# Shaping a minibinder against a UPF0175 family protein

Our starting design is an 80-residue minibinder that lays two helices against a UPF0175 family protein from Cyanobacteriota.

The target sequence, possibly one domain of the protein: MSLVISEDLAKASGFSENELFLEIVLMLFQQNKISLGKASELVGLHRMQFQKLLADREICVHYDVNDFQDDLDNIREIK

The starting binder: MSEEVDQFLRDREEVVAAFARTIERRGSRAPEATKQNAAQYLKFLIMIVDMLLEDEPNDEGLLGYRERFSSMLERVRAVQ

Backbone model:
Amino acid sequence: MSLVISEDLAKASGFSENELFLEIVLMLFQQNKISLGKASELVGLHRMQFQKLLADREICVHYDVNDFQDDLDNIREIK
Amino acid sequence: MSEEVDQFLRDREEVVAAFARTIERRGSRAPEATKQNAAQYLKFLIMIVDMLLEDEPNDEGLLGYRERFSSMLERVRAVQ
Repeated sequence: MSLVISEDLAKASGFSENELFLEIVLMLFQQNKISLGKASELVGLHRMQFQKLLADREICVHYDVNDFQDDLDNIREIK
Repeated sequence: MSEEVDQFLRDREEVVAAFARTIERRGSRAPEATKQNAAQYLKFLIMIVDMLLEDEPNDEGLLGYRERFSSMLERVRAVQ
């Protein structure tokens, strides 16, 4: 099943189809309907790029112990 | 400090700096949860830098990151 966005909606919004899709993904993320990982996957951005986008949009991003553990593992592999 | 460690820290600095700028711009209207999330991120980054400093205590780059993360944490916590 796919979502079709009407030409009238796209023109009224002033957004391209990709921009509208991004706004939908951001809305779903803010409503806790999808995870950070799923949201970044849907918009085709690396996790760090997506976090920068969220910060620029003033959208709260959680950084928890799991994220910290992942960072520790990554830094140890680099060393 | 290796280039890979520097890139790791630089990427995360860019993210947390964007959060800090947003929180400062909003001032008293910044949600408490947003401030706490940013503070937690900064505290974890400082812990990573301190772990790296155990191996290289006088690395100028690492000390720079520690100072900047600490300064950002103070600024985020000072927002009323």

On the binder's first helix, V5 and F8 meet the target's hydrophobic I75 and I78, R12 pairs with target D71, and V15 rests against target M48, Q51 and K52. Farther along, binder F19, R25 and R26 reach a target loop that includes E58 through Y63. The second helix also meets this loop, then runs across target F68 and L72 to K79.

Every structure and binding outcome here is a prediction from computer models of the complex, with nothing measured.

## 1. E4K

What happens if E4K reverses a charge early in the first helix? The substitution is predicted to make little difference, so the starting design remains the current lead. Both side chains lean on target I78, presumably through the hydrocarbon stem they share.

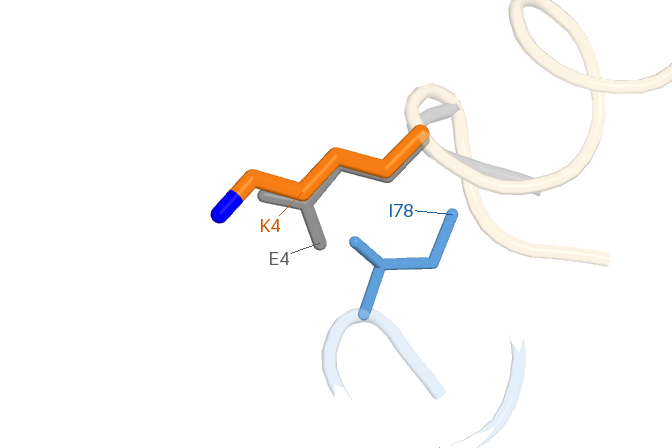
E4K beside target I78, with the old side chain in gray, the new one in orange and the target in blue. In every panel, a dashed line is a polar contact in that particular model; a bond that most other predictions lack is treated as absent in the text.

## 2. R12K

Does the form of a positive charge matter, as in R12K? This variant is predicted to bind better and becomes the current lead. Lysine keeps the salt bridge to target D71 and the contact with M48, while lying less closely against D71. Elsewhere, binder D11 gains a salt bridge to target K52 and binder Y41 a hydrogen bond to target Q51. These gains may outweigh the contacts that lapse.

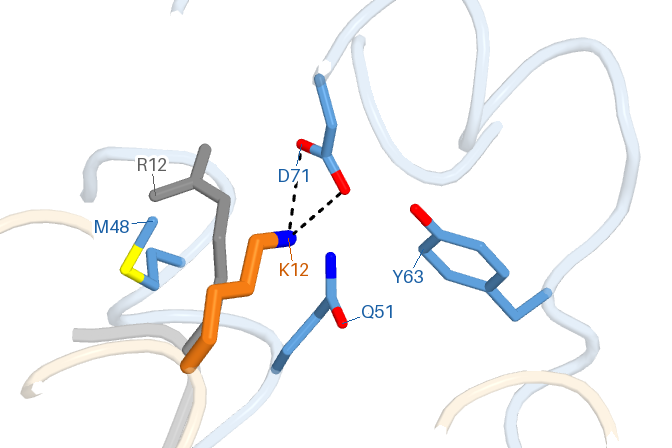
R12K among target M48, Q51, Y63 and D71.

## 3. F8Y and F44I

How does the binder respond to F8Y and F44I together? Predicted binding is far worse, and both are dropped. In the current lead, F8 touches target M48, D71 and I75, while F44 meets target Y63 and F68. The variant cannot be placed reliably on the target. Burying a hydroxyl or removing an aromatic ring could each be costly, but we cannot separate them.

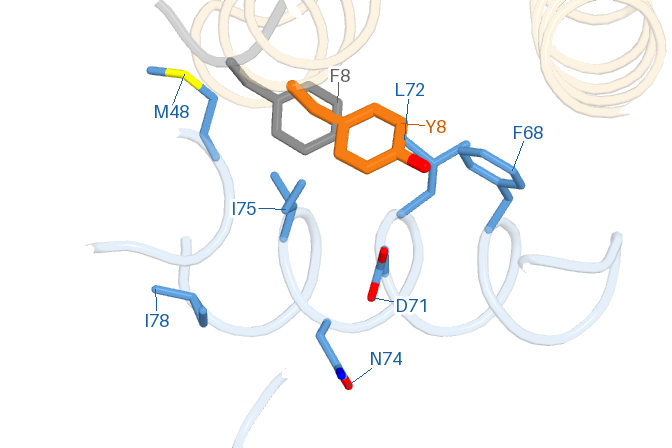
F8Y with nearby target residues, including M48, D71 and I75.

## 4. F19E

What follows when F19E trades a ring for an acid in the first helix? The change is predicted to be advantageous and is carried forward. Phenylalanine lies against target A55 and V61, whereas glutamate keeps the V61 contact and hydrogen-bonds to its backbone. Loops often leave backbone groups free to pair, which may explain why a polar side chain suits this spot.

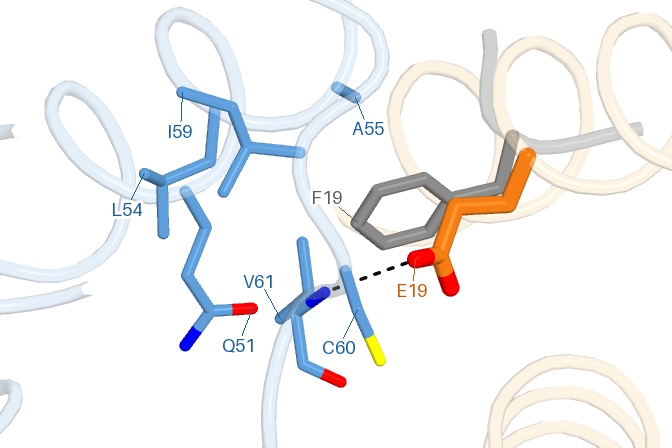
F19E near target A55, I59, C60 and V61.

## 5. V16A

Does trimming a first-helix valine with V16A matter? It is predicted to be severely damaging, so valine stays. Neither residue holds a steady contact with the target, yet binder V5 loses target I78, binder E14 eases away from target K52, and binder R26 loses its hydrogen bond to the target's E58 backbone. Perhaps valine supports the binder's own helical arrangement.

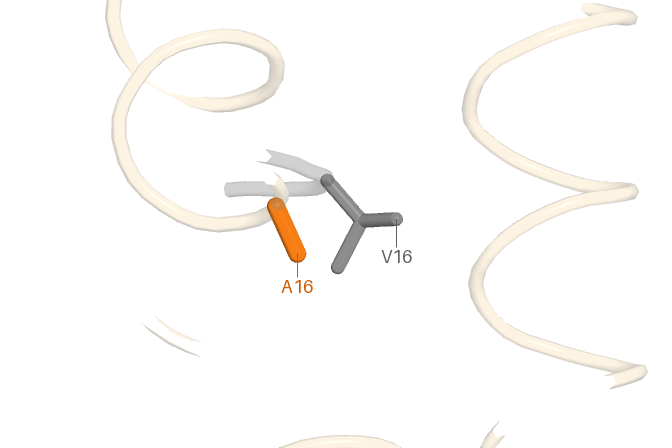
V16A, with no target residue near enough to be drawn.

## 6. S2R

What about S2R, in the binder's opening loop? Predicted binding hardly moves, and the current lead stands. Serine only grazes target I78, and arginine only grazes I78 and K79, so the position is probably too peripheral to contribute much.

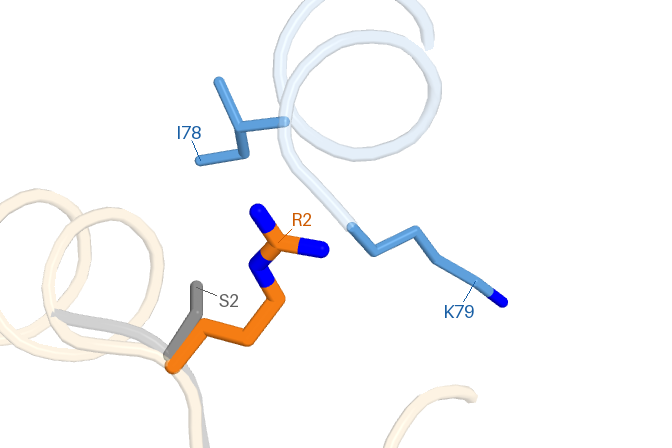
S2R near target I78 and K79.

## 7. E19Y

How does E19Y, offering both a ring and a hydroxyl, compare? The variant is predicted to bind worse and is set aside. Tyrosine touches target A55 and V61 and hydrogen-bonds to the I59 and V61 backbone, but binder D11 and E14 lose contacts with target K52. A backbone bond alone seems insufficient, and the bulky ring may shift the helix.

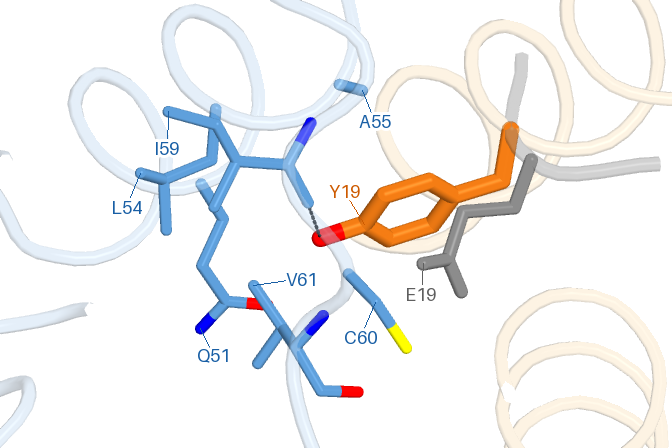
E19Y beside target A55, I59 and V61.

## 8. E19N

Is the charge itself needed, or can E19N substitute? Asparagine is predicted to be tolerated, though the current lead keeps glutamate. The hydrogen bond to the target's V61 backbone survives, while side-chain contact shifts to C60. A polar, nonaromatic group appears more important than charge. Binder D11 loses target K52 here too, so that loss alone cannot explain tyrosine's result.

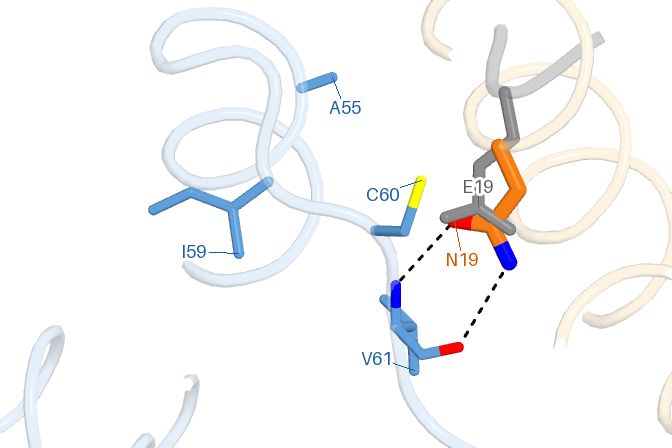
E19N next to target C60 and V61.

## 9. L52P

What does L52P do by placing proline in the second helix? It is predicted to be tolerated, without earning a place in the current lead. Leucine's contact with target K79 disappears, and proline makes no lasting replacement. Proline usually strains helices, but new contacts from binder V5 and I48 to target I75 may compensate.

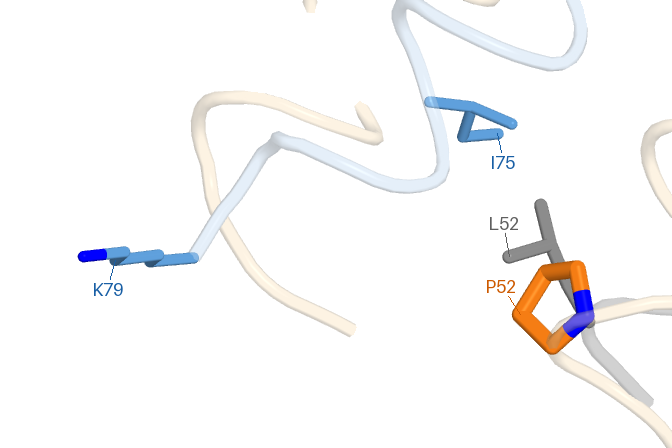
L52P with target I75 and K79.

## 10. F8V and D11N

Where does pairing F8V with D11N take us? Modelled binding falls sharply, and neither is kept. Valine lacks the ring that covers target D71 and I75, and asparagine lacks the charge that pairs with target K52. No dependable arrangement of the complex emerges. Both variants altering F8 fare badly, which suggests that its ring matters, although neither isolates it.

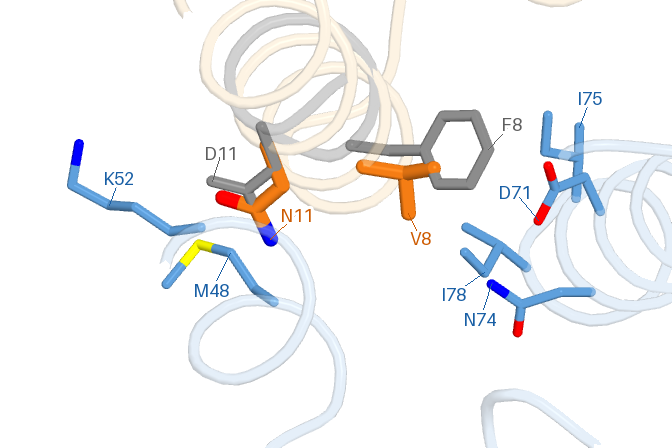
F8V and D11N among target M48, K52, D71 and I75.

## 11. T22I

Suppose T22I makes the first helix more hydrophobic: what then? The substitution is predicted to be damaging, and threonine remains. Both residues touch target E58, but with isoleucine the salt bridge from binder R26 to E58 is lost. A larger, nonpolar neighbour may disturb that charged pair.

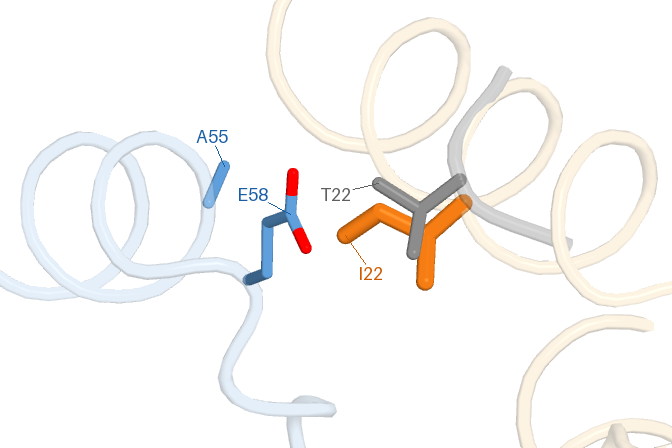
T22I beside target A55 and E58.

## 12. E19D and N37R

How do E19D and N37R, both facing the target loop, fare together? The variant is predicted to bind far worse and is discarded. Aspartate still bonds to the target's V61 backbone. Arginine engages target H62 but gives up asparagine's contact with C60 and hydrogen bond to the Y63 backbone. The shorter acid, the longer base or both could be responsible.

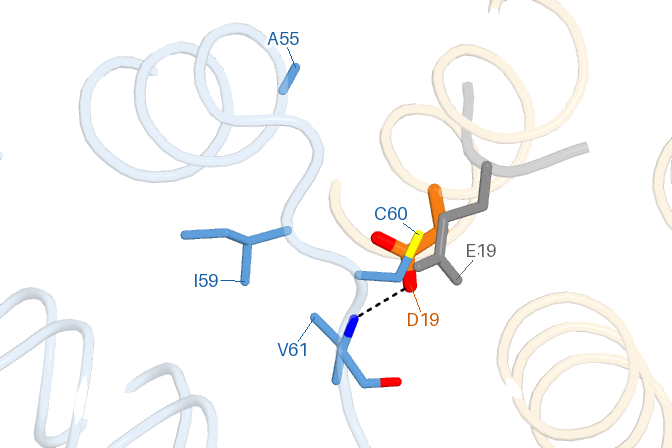
E19D near target I59, C60 and V61.

## 13. V5F

Does a larger hydrophobic side chain, V5F, change matters? The prediction is essentially level, so valine is retained. Phenylalanine extends the contact from target I78 to I75 and K79, while binder L52 loses K79. The ring may largely redistribute contact at this end of the interface.

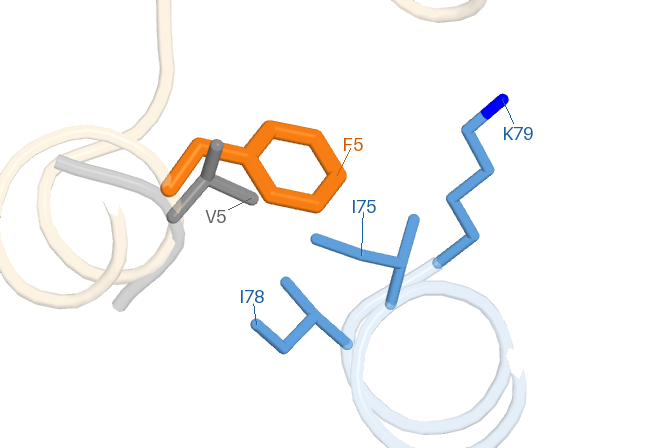
V5F against target I75, I78 and K79.

## 14. E4K and K12R

What if E4K returns alongside K12R, which restores the original arginine? Together they are predicted to be advantageous, and both enter the current lead. K4 still touches target I78. R12 retains target M48 and the D71 salt bridge, despite approaching the target's positive R47. Binder V5, F8 and L52 gain contacts around target I75 and I78, perhaps offsetting lost salt bridges to target K52.

Earlier, E4K alone is neutral and lysine is favored at position 12, so these effects seem to depend on the surrounding sequence. Neither substitution can claim the credit.

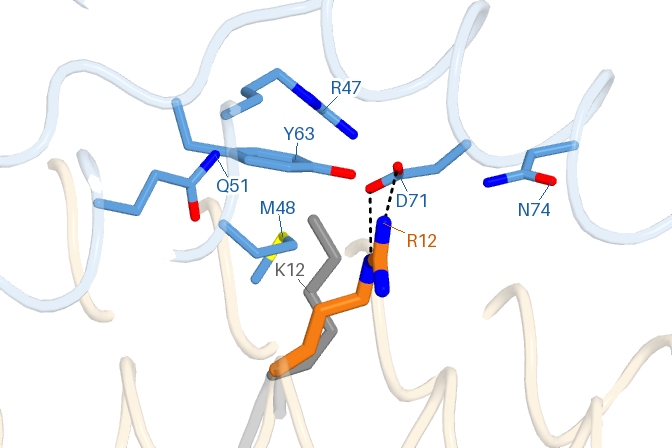
K12R among target R47, M48 and D71.

## 15. A38Q

What comes of lengthening a second-helix side chain with A38Q? Better binding is predicted, making this variant the current lead. Alanine has no regular partner on the target, whereas glutamine reaches the V61 backbone with a hydrogen bond. Binder D11 and E14 also regain salt bridges to target K52, although binder R26 loses its bridge to target E58. Pairing with the loop's backbone again looks useful.

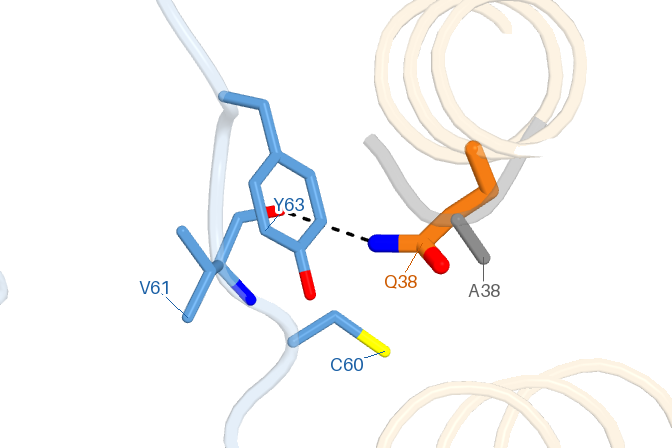
A38Q beside target C60, V61 and Y63.

## 16. A30M

And if A30M lengthens an alanine in the binder's connecting loop? This variant is predicted to bind worse, so alanine stays. Methionine merely brushes target C60, where alanine makes no consistent contact, and binder V15 loses target M48. These small changes do not clearly explain the result.

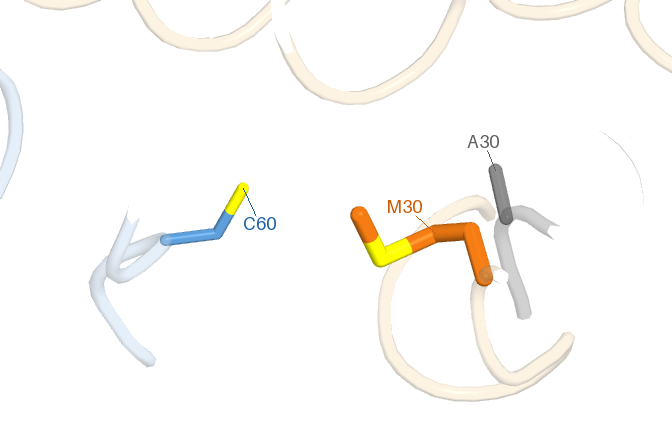
A30M near target C60.

## 17. V16A

Does V16A behave differently in the current lead? Again it is predicted to be severely damaging and is rejected. Valine only skims target Y63, but with alanine, binder E19 loses its contacts with target C60 and Y63, including a hydrogen bond. The repeated result strengthens the inference that V16 positions its neighbours.

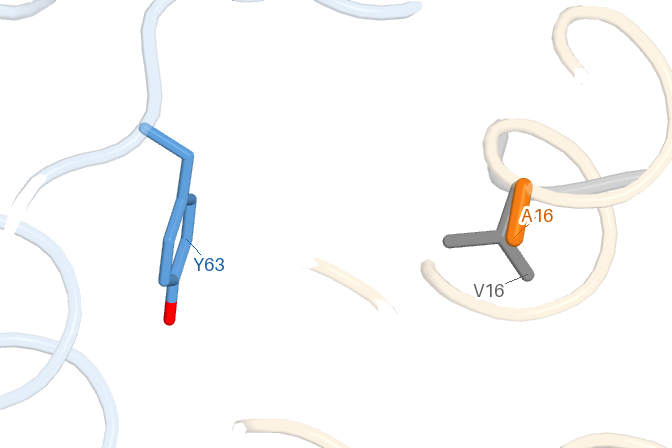
V16A beside target Y63.

## 18. V15I

What does an extra carbon from V15I bring? It is predicted to be tolerated, leaving the current lead unchanged. Isoleucine meets target M48, Q51 and K52 just as valine does, suggesting spare room but little reward for filling it.

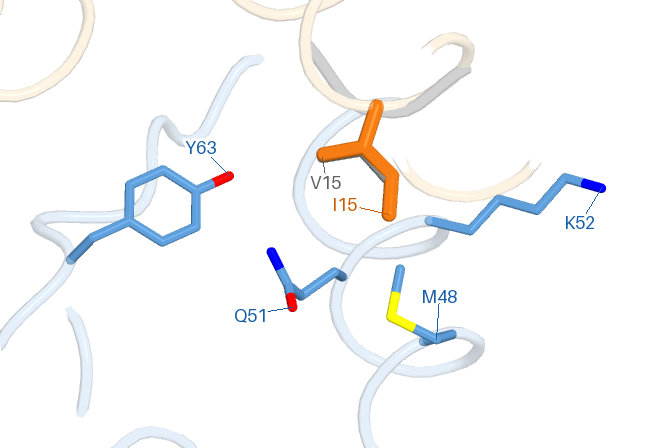
V15I among target M48, Q51, K52 and Y63.

## 19. R12N

What happens when R12N removes a positive charge? Predicted binding becomes far worse, and arginine is kept. Asparagine still touches target M48 and avoids the like charge of R47, but forfeits the D71 salt bridge, while binder F8 loses target N74 and I78. Since lysine and arginine both form that bridge, it probably outweighs any repulsion.

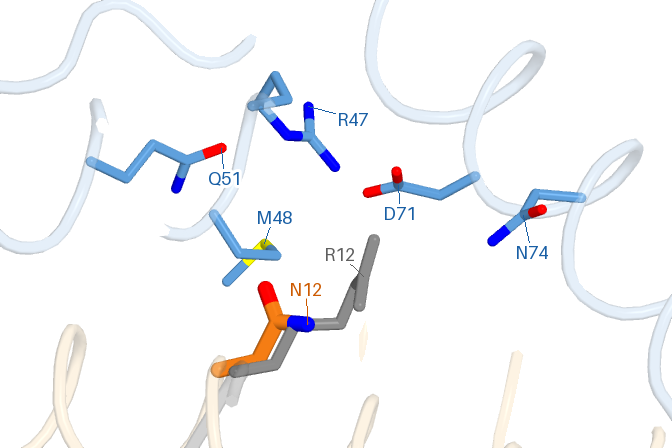
R12N with target R47, M48, D71 and N74.

## What the target asks of a binder

The best design overall is variant 15, carrying E4K, F19E and A38Q, with position 12 back at arginine. It is predicted to bind far better than the starting design, and its interface is modelled with confidence.

Its sequence: MSEKVDQFLRDREEVVAAEARTIERRGSRAPEATKQNQAQYLKFLIMIVDMLLEDEPNDEGLLGYRERFSSMLERVRAVQ

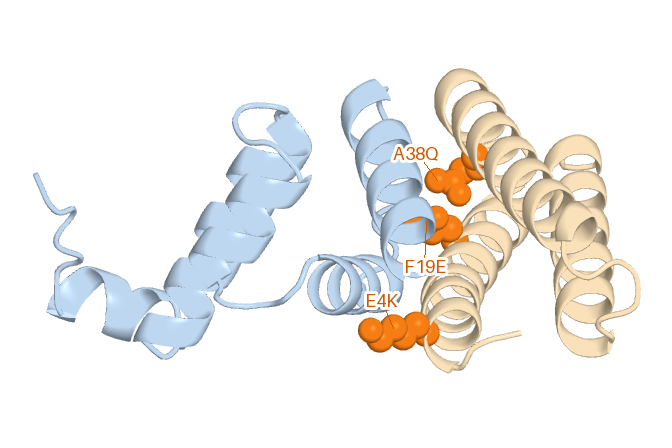
The final complex, with the target in pale blue, the binder in pale orange and the side chains from E4K, F19E and A38Q as orange spheres.

Against the target's helices, the predictions favor hydrophobic side chains: binder V5 and F8 at target I75 and I78, binder V15 at target M48, and binder F44 at target F68 and L72. They also favor a positive residue at binder position 12, opposite target D71. At the target loop, they favor polar, nonaromatic side chains that reach the backbone, with binder E19 (or asparagine) and Q38 bonding to target V61, and binder N37 to target Y63.

Within the binder, the predictions argue against trimming V16 to alanine, neutralizing position 12, putting a ring at 19, or adding hydrophobic bulk at 22 or 30. They also favor keeping F8, D11, N37 and F44, though that evidence comes only from paired substitutions.